Biochemist: What surface does this minibinder cover on its target, a DUF4123 domain-containing protein?

Target: MSFKNQNLESFIANHHKDGQLFLLVDGAQIDHGHISNLEDLYGDCFYLFQGTYEEEAYQYGPILFDLSQLNLKQVESQIKLMKSKDSMILIKSKLDIKQLKNKLLEKLYIELDDGGIGILRYYDPRVLNRLSLIFTSEQKKQLLEGFESISFMLNELSYELKYND

Starting binder: MIKIPKAEEHEVEGATITLYEKPGENVALLEPDNGSPSRTFPYKKNEESLKKLIEKILDILAQ

Backbone model:
Amino acid sequence: MSFKNQNLESFIANHHKDGQLFLLVDGAQIDHGHISNLEDLYGDCFYLFQGTYEEEAYQYGPILFDLSQLNLKQVESQIKLMKSKDSMILIKSKLDIKQLKNKLLEKLYIELDDGGIGILRYYDPRVLNRLSLIFTSEQKKQLLEGFESISFMLNELSYELKYND
Amino acid sequence: MIKIPKAEEHEVEGATITLYEKPGENVALLEPDNGSPSRTFPYKKNEESLKKLIEKILDILAQ
Repeated sequence: MSFKNQNLESFIANHHKDGQLFLLVDGAQIDHGHISNLEDLYGDCFYLFQGTYEEEAYQYGPILFDLSQLNLKQVESQIKLMKSKDSMILIKSKLDIKQLKNKLLEKLYIELDDGGIGILRYYDPRVLNRLSLIFTSEQKKQLLEGFESISFMLNELSYELKYND
Repeated sequence: MIKIPKAEEHEVEGATITLYEKPGENVALLEPDNGSPSRTFPYKKNEESLKKLIEKILDILAQ
């Protein structure tokens, strides 16, 4: 898995027409009004924690949007949002939305060093960047299973995680 | 299920340092407060290696 700066604008413009682009938002880092704006742009969202043990916190967990049908205005709006927020992750995948949700849920729980169970906050760009630096090659492969790439902004820098061994 | 490596977090002036214990090679993660890119450094769990690691990190933060 390689980590490199990329032109996010070019990435979105090149891939929004492929029907394979999804947005994952950290609900804990974005206010309710912004979610409503995103729904106006992309349609209904999916709260990944609904229907899980985490349901009570559904508004603060990962929120999934399907970007498969972006027009030029939406591309420009998403680029602007990504540049101003460190709370958004783009996933490129050939999976349909149902398969993608299942893959995201499969990756949600982790084993802690003491044997306990924790939540992997892969939907937080700060956590995702940290994971990219400390995970083994096999763990990175597990994180990326089902995805072609994961892209995000963090501190005005753009990052892309993809399998390239 | 993915296993997260054992971690020990330390705050210093201008950065957070996390020591991860990993099979094969331990890794220290340096995260500057100003948002500069994070960096990793290998280390061993002994006094000499940790002292060298601390000196290297302090030099970086002084820049």

Structural biologist: It covers a strand around target I110 and E111, plus helices and a connecting loop from R130 to Q142. All structures and binding effects here are computed, and experiments would have to confirm them.

Biochemist: Take the start as the working design. What about binder I2→M + Y20→H?

Structural biologist: I2 lies against target F135, Q139 and Q142 and shares a backbone hydrogen bond with E111, while Y20 rests on target I134. The calculation strongly disfavors the pair and yields no reliable pose. Both changes may disturb nonpolar packing, but their effects cannot be separated.

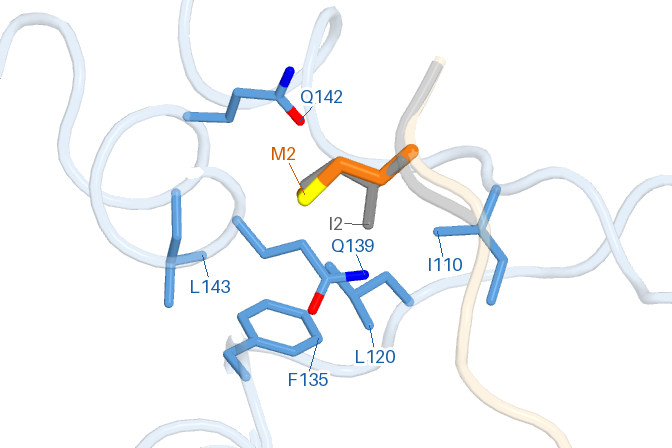
Binder I2→M near target I110, F135, Q139 and Q142, with the old side chain gray, the new one orange and target residues blue. The close-ups each come from a single predicted structure, whose polar contacts are dashed; a bond that most other predictions lack is treated as absent in the text.

Biochemist: And K6→Y?

Structural biologist: K6, in the binder's first strand, touches target D113. The change is predicted to weaken binding. The pose becomes uncertain, but losing a positive charge beside aspartate is a plausible cost.

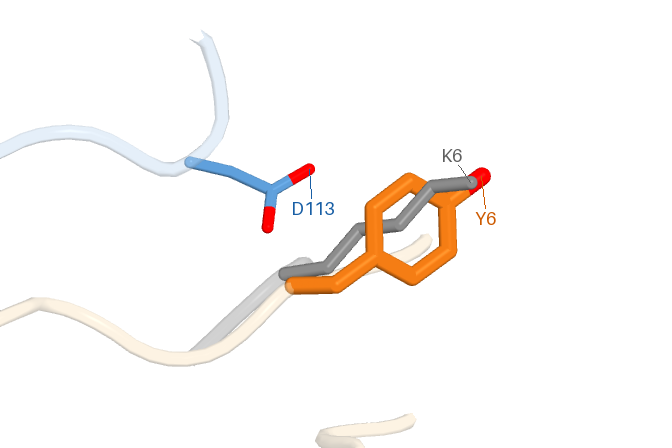
Binder K6→Y beside target D113.

Biochemist: How does L29→D fare?

Structural biologist: L29, in the binder's third strand, leans on target R130. This variant is far less likely to bind, by the model, and cannot be placed confidently. Aspartate might seem a natural partner for arginine, but the site probably needs leucine's nonpolar bulk.

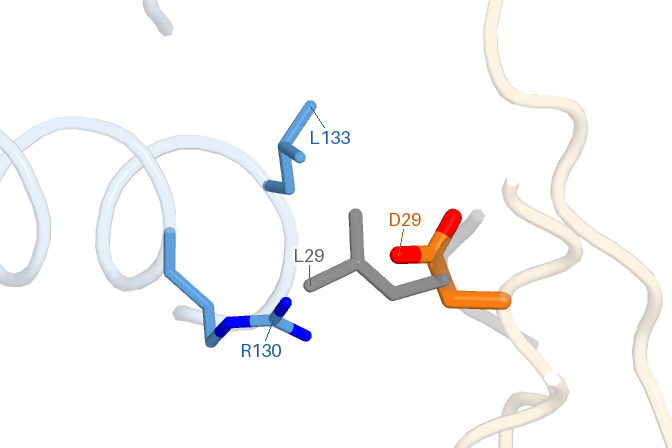
Binder L29→D near target R130 and L133.

Biochemist: What about M1→W + K3→Y?

Structural biologist: In the binder's opening loop, M1 contacts target Y109, I110, E111 and I117. K3 touches target E111, and its backbone hydrogen-bonds to Q139. The pair greatly underperforms in silico, with no dependable pose. The rings may crowd the target strand, though neither can be blamed alone.

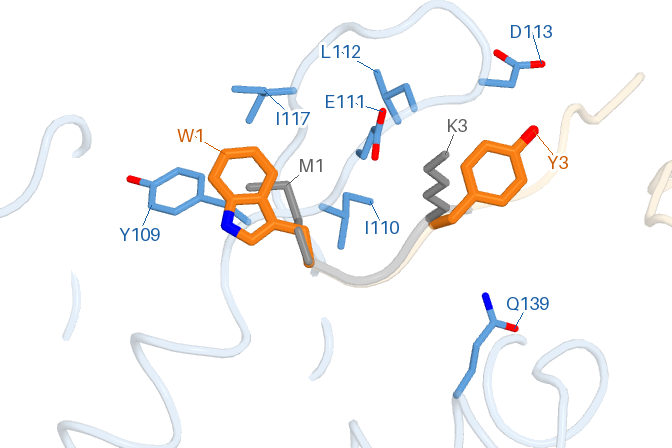
Binder M1→W + K3→Y near target Y109, E111, I117 and Q139.

Biochemist: What does A15→G do?

Structural biologist: A15, in the binder's second strand, has no consistent target contact. Predicted binding is about the same, and glycine makes no steady contact either. The start remains the working design.

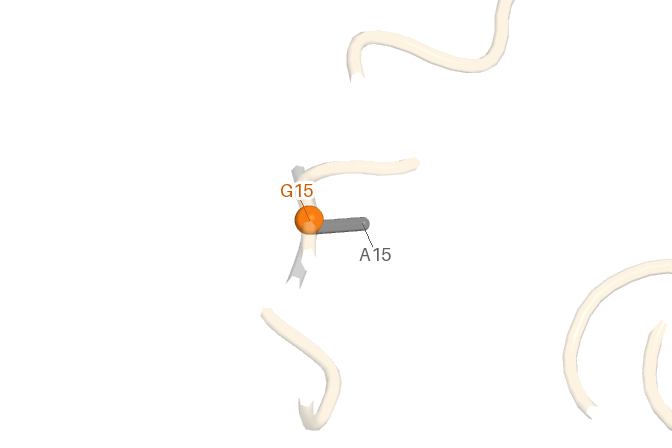
Binder A15→G, with no target residue close enough to draw.

Biochemist: And S38→N?

Structural biologist: S38, in a binder loop, only grazes target N129 and L133. The calculation favors this change. Asparagine hydrogen-bonds to N129, probably because its amide reaches farther than serine's hydroxyl. N38 joins the working design.

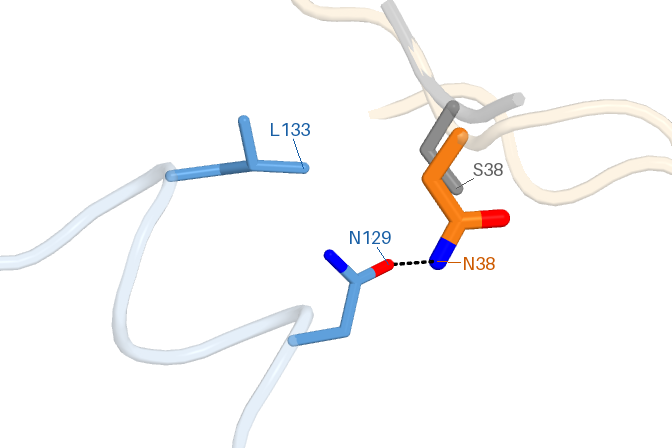
Binder S38→N near target N129 and L133.

Biochemist: How about I4→M?

Structural biologist: I4, in the opening loop, sits against target I110 and F135 and forms a backbone hydrogen bond with E111. The change is predicted to strengthen binding and is kept. The partners stay the same, so contacts alone do not explain it; flexible methionine may fit this hydrophobic patch more comfortably.

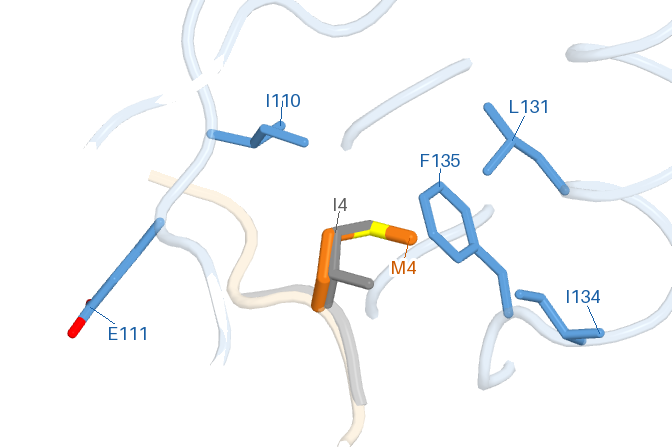
Binder I4→M near target I110, E111 and F135.

Biochemist: And M1→L?

Structural biologist: M1 still meets target Y109, I110, E111 and I117. The variant is comparable by the score. Leucine loses I117, apparently at little cost, and the working design retains M1.

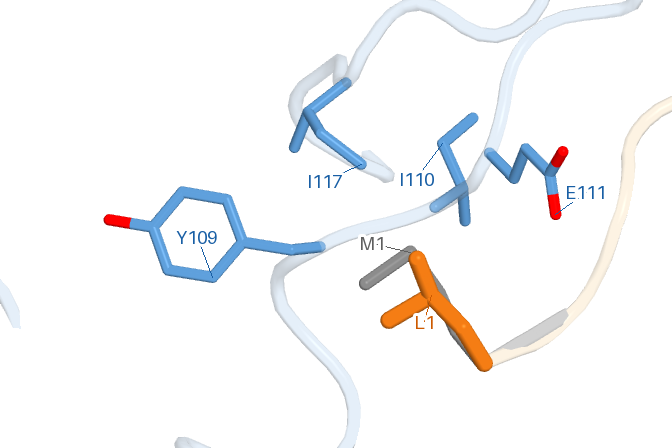
Binder M1→L near target Y109, I110, E111 and I117.

Biochemist: What about D59→E?

Structural biologist: D59, in the binder's helix, makes no lasting contact with the target. The calculation is essentially indifferent. Glutamate keeps the charge and also stays out of the interface, so D59 remains.

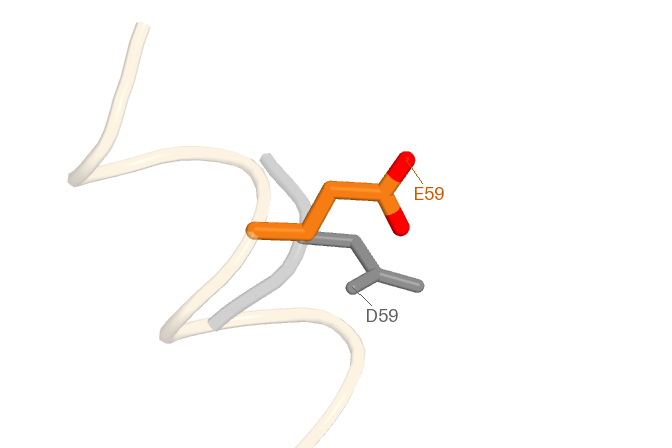
Binder D59→E, with no target residue nearby.

Biochemist: How does L29→Q compare?

Structural biologist: In the working design, L29 contacts target L133 as well as R130. Glutamine is far inferior by the score. No trustworthy pose emerges, and its polar amide probably suits this packing site poorly.

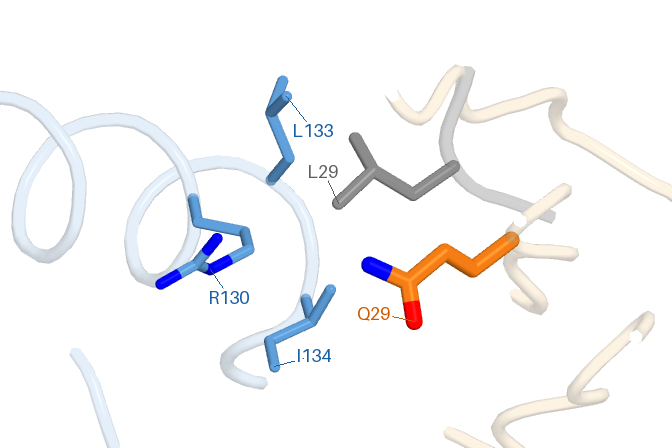
Binder L29→Q near target R130, L133 and I134.

Biochemist: And L29→V?

Structural biologist: This replaces the same leucine against target R130 and L133, and is predicted to weaken binding sharply. Valine only brushes target L133 and I134. Being hydrophobic seems insufficient without leucine's reach.

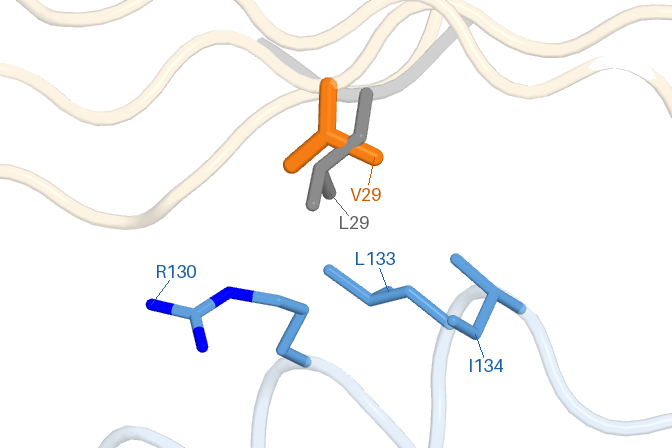
Binder L29→V near target R130, L133 and I134.

Biochemist: What happens with Y20→F?

Structural biologist: Y20, in the binder's second strand, rests on target I134. The variant underperforms in silico. Phenylalanine keeps that contact, so the hydroxyl seems to contribute something the contacts do not reveal.

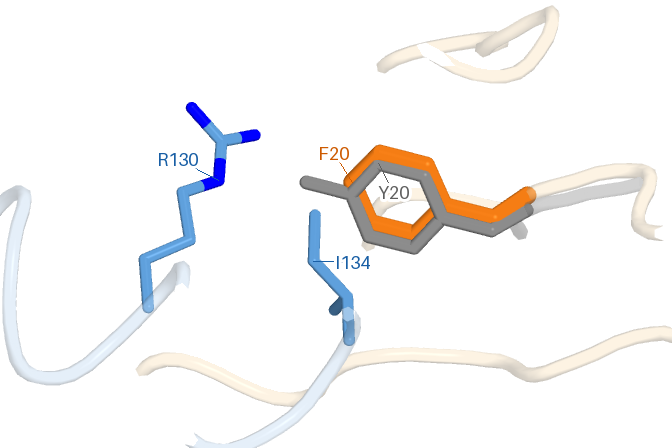
Binder Y20→F near target R130 and I134.

Biochemist: What about L29→D, now with M4 and N38 present?

Structural biologist: Here leucine lies against target R130 and L133. The calculation again strongly disfavors aspartate and finds no convincing pose. A short, charged side chain presumably cannot replace that packing in either background.

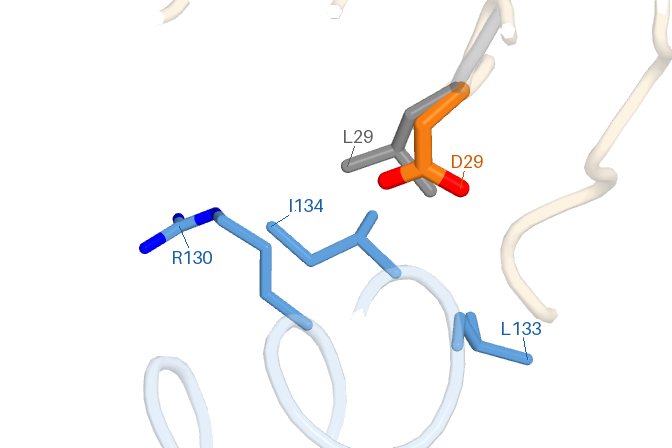
Binder L29→D, laid onto the earlier design's pose, near target R130, L133 and I134.

Biochemist: And K3→V?

Structural biologist: K3 touches target E111 and bonds to Q139 through its backbone. The variant is less likely to bind, by the model. Valine preserves both interactions, but binder I2 loses contact with target Q139. A shifted loop or the missing positive charge near E111 could be responsible.

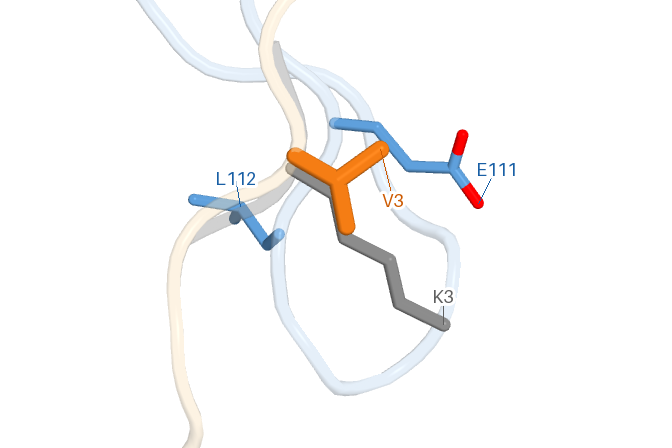
Binder K3→V near target E111 and L112.

Biochemist: How about M4→S?

Structural biologist: M4 nestles against target I110 and F135, with its backbone bonded to E111. Serine is inferior by the score. It keeps I110 and the hydrogen bond but loses F135, probably because it is too short to span the patch.

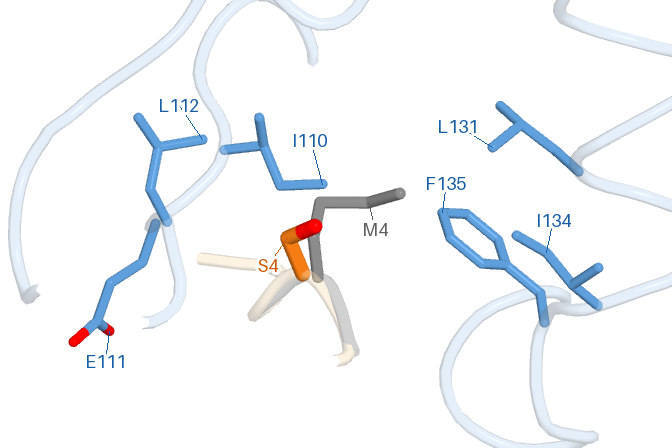
Binder M4→S near target I110, E111 and F135.

Biochemist: And M4→R?

Structural biologist: This replaces the same methionine against target I110 and F135, and is predicted to weaken binding. Arginine retains I110 and the backbone bond, but touches target L112 instead of F135. Its charged tip may turn away from the hydrophobic patch. M4 stays.

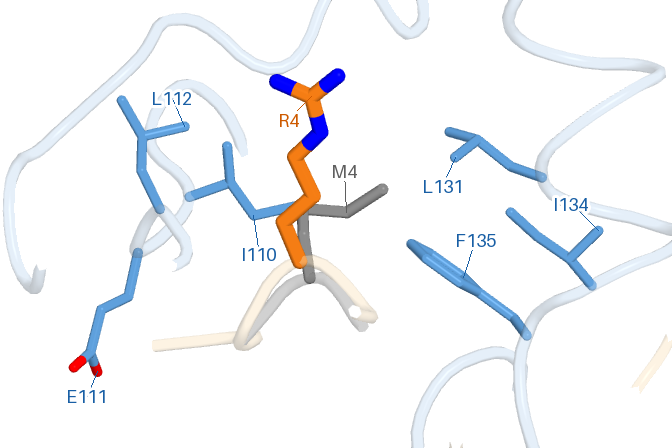
Binder M4→R near target I110, L112 and F135.

Biochemist: What does K22→R + T40→A do?

Structural biologist: K22, in a binder loop, hydrogen-bonds to the backbone of target I134. T40, in the fourth strand, skims target L133. The pair outperforms the working design in silico, and both changes are carried forward. R22 bonds to the backbones of target I134 and F135, A40 settles against L133, and binder L29 gains contact with I134. Arginine offers more hydrogen-bond donors, and alanine may allow a closer approach, but neither can be credited alone.

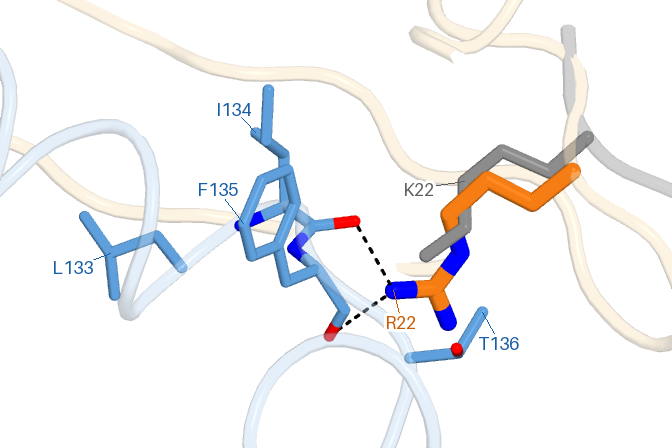
Binder K22→R near target L133, I134, F135 and T136.

Biochemist: And M1→L in this background?

Structural biologist: M1 contacts target Y109, I110, E111 and I117 as before. Predicted binding is again about level. Leucine keeps only Y109 and E111, while binder I2 picks up target I110, perhaps compensating. M1 is retained.

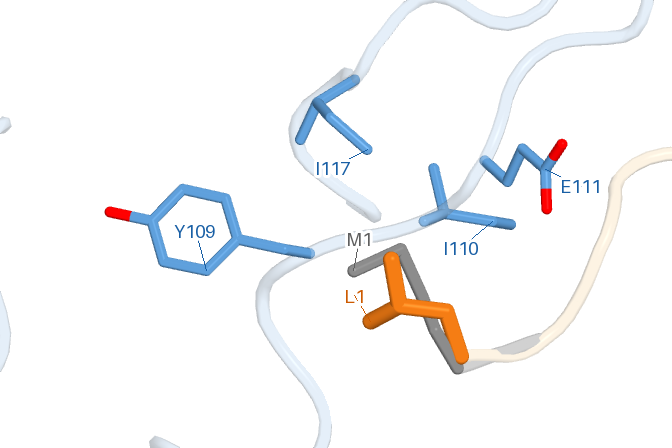
Binder M1→L near target Y109, I110, E111 and I117.

Biochemist: Which variant ranks highest overall?

Structural biologist: The one carrying I4→M + K22→R + S38→N + T40→A, which the calculation strongly favors over the start and places with confidence.

Its sequence: MIKMPKAEEHEVEGATITLYERPGENVALLEPDNGSPNRAFPYKKNEESLKKLIEKILDILAQ

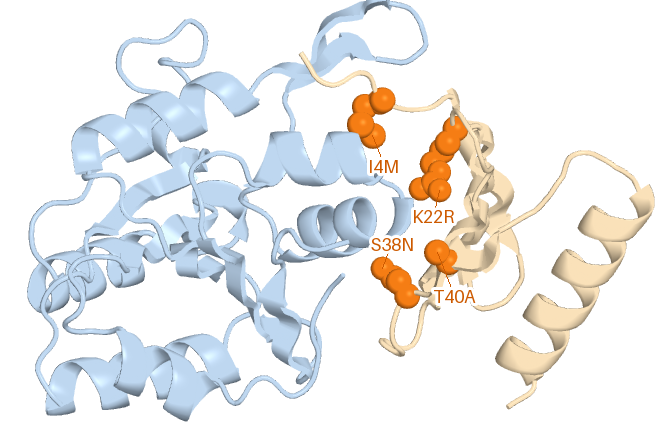
The whole final complex, with the target pale blue, the binder pale orange and side chains that differ from the start as orange spheres.

Biochemist: So what does this target want from a binder?

Structural biologist: The predictions favor an opening loop whose positions 2 and 4 pair with the backbone of target E111 while laying nonpolar side chains against F135. Methionine does best among the residues compared at 4, and position 1 accepts methionine or leucine.

Over target R130, L133 and I134, they favor binder L29 and Y20, with R22 and A40 as a pair. Polar contacts surround that packing: binder N38 reaches target N129, and binder E31 forms a salt bridge with R130, although no variant tests that bridge.

The predictions argue against a shorter or polar residue at binder position 29, serine or arginine at 4, removing the hydroxyl at 20, and placing aromatic rings at both 1 and 3. They also favor keeping the lysines at 3 and 6 beside the target's acidic E111 and D113.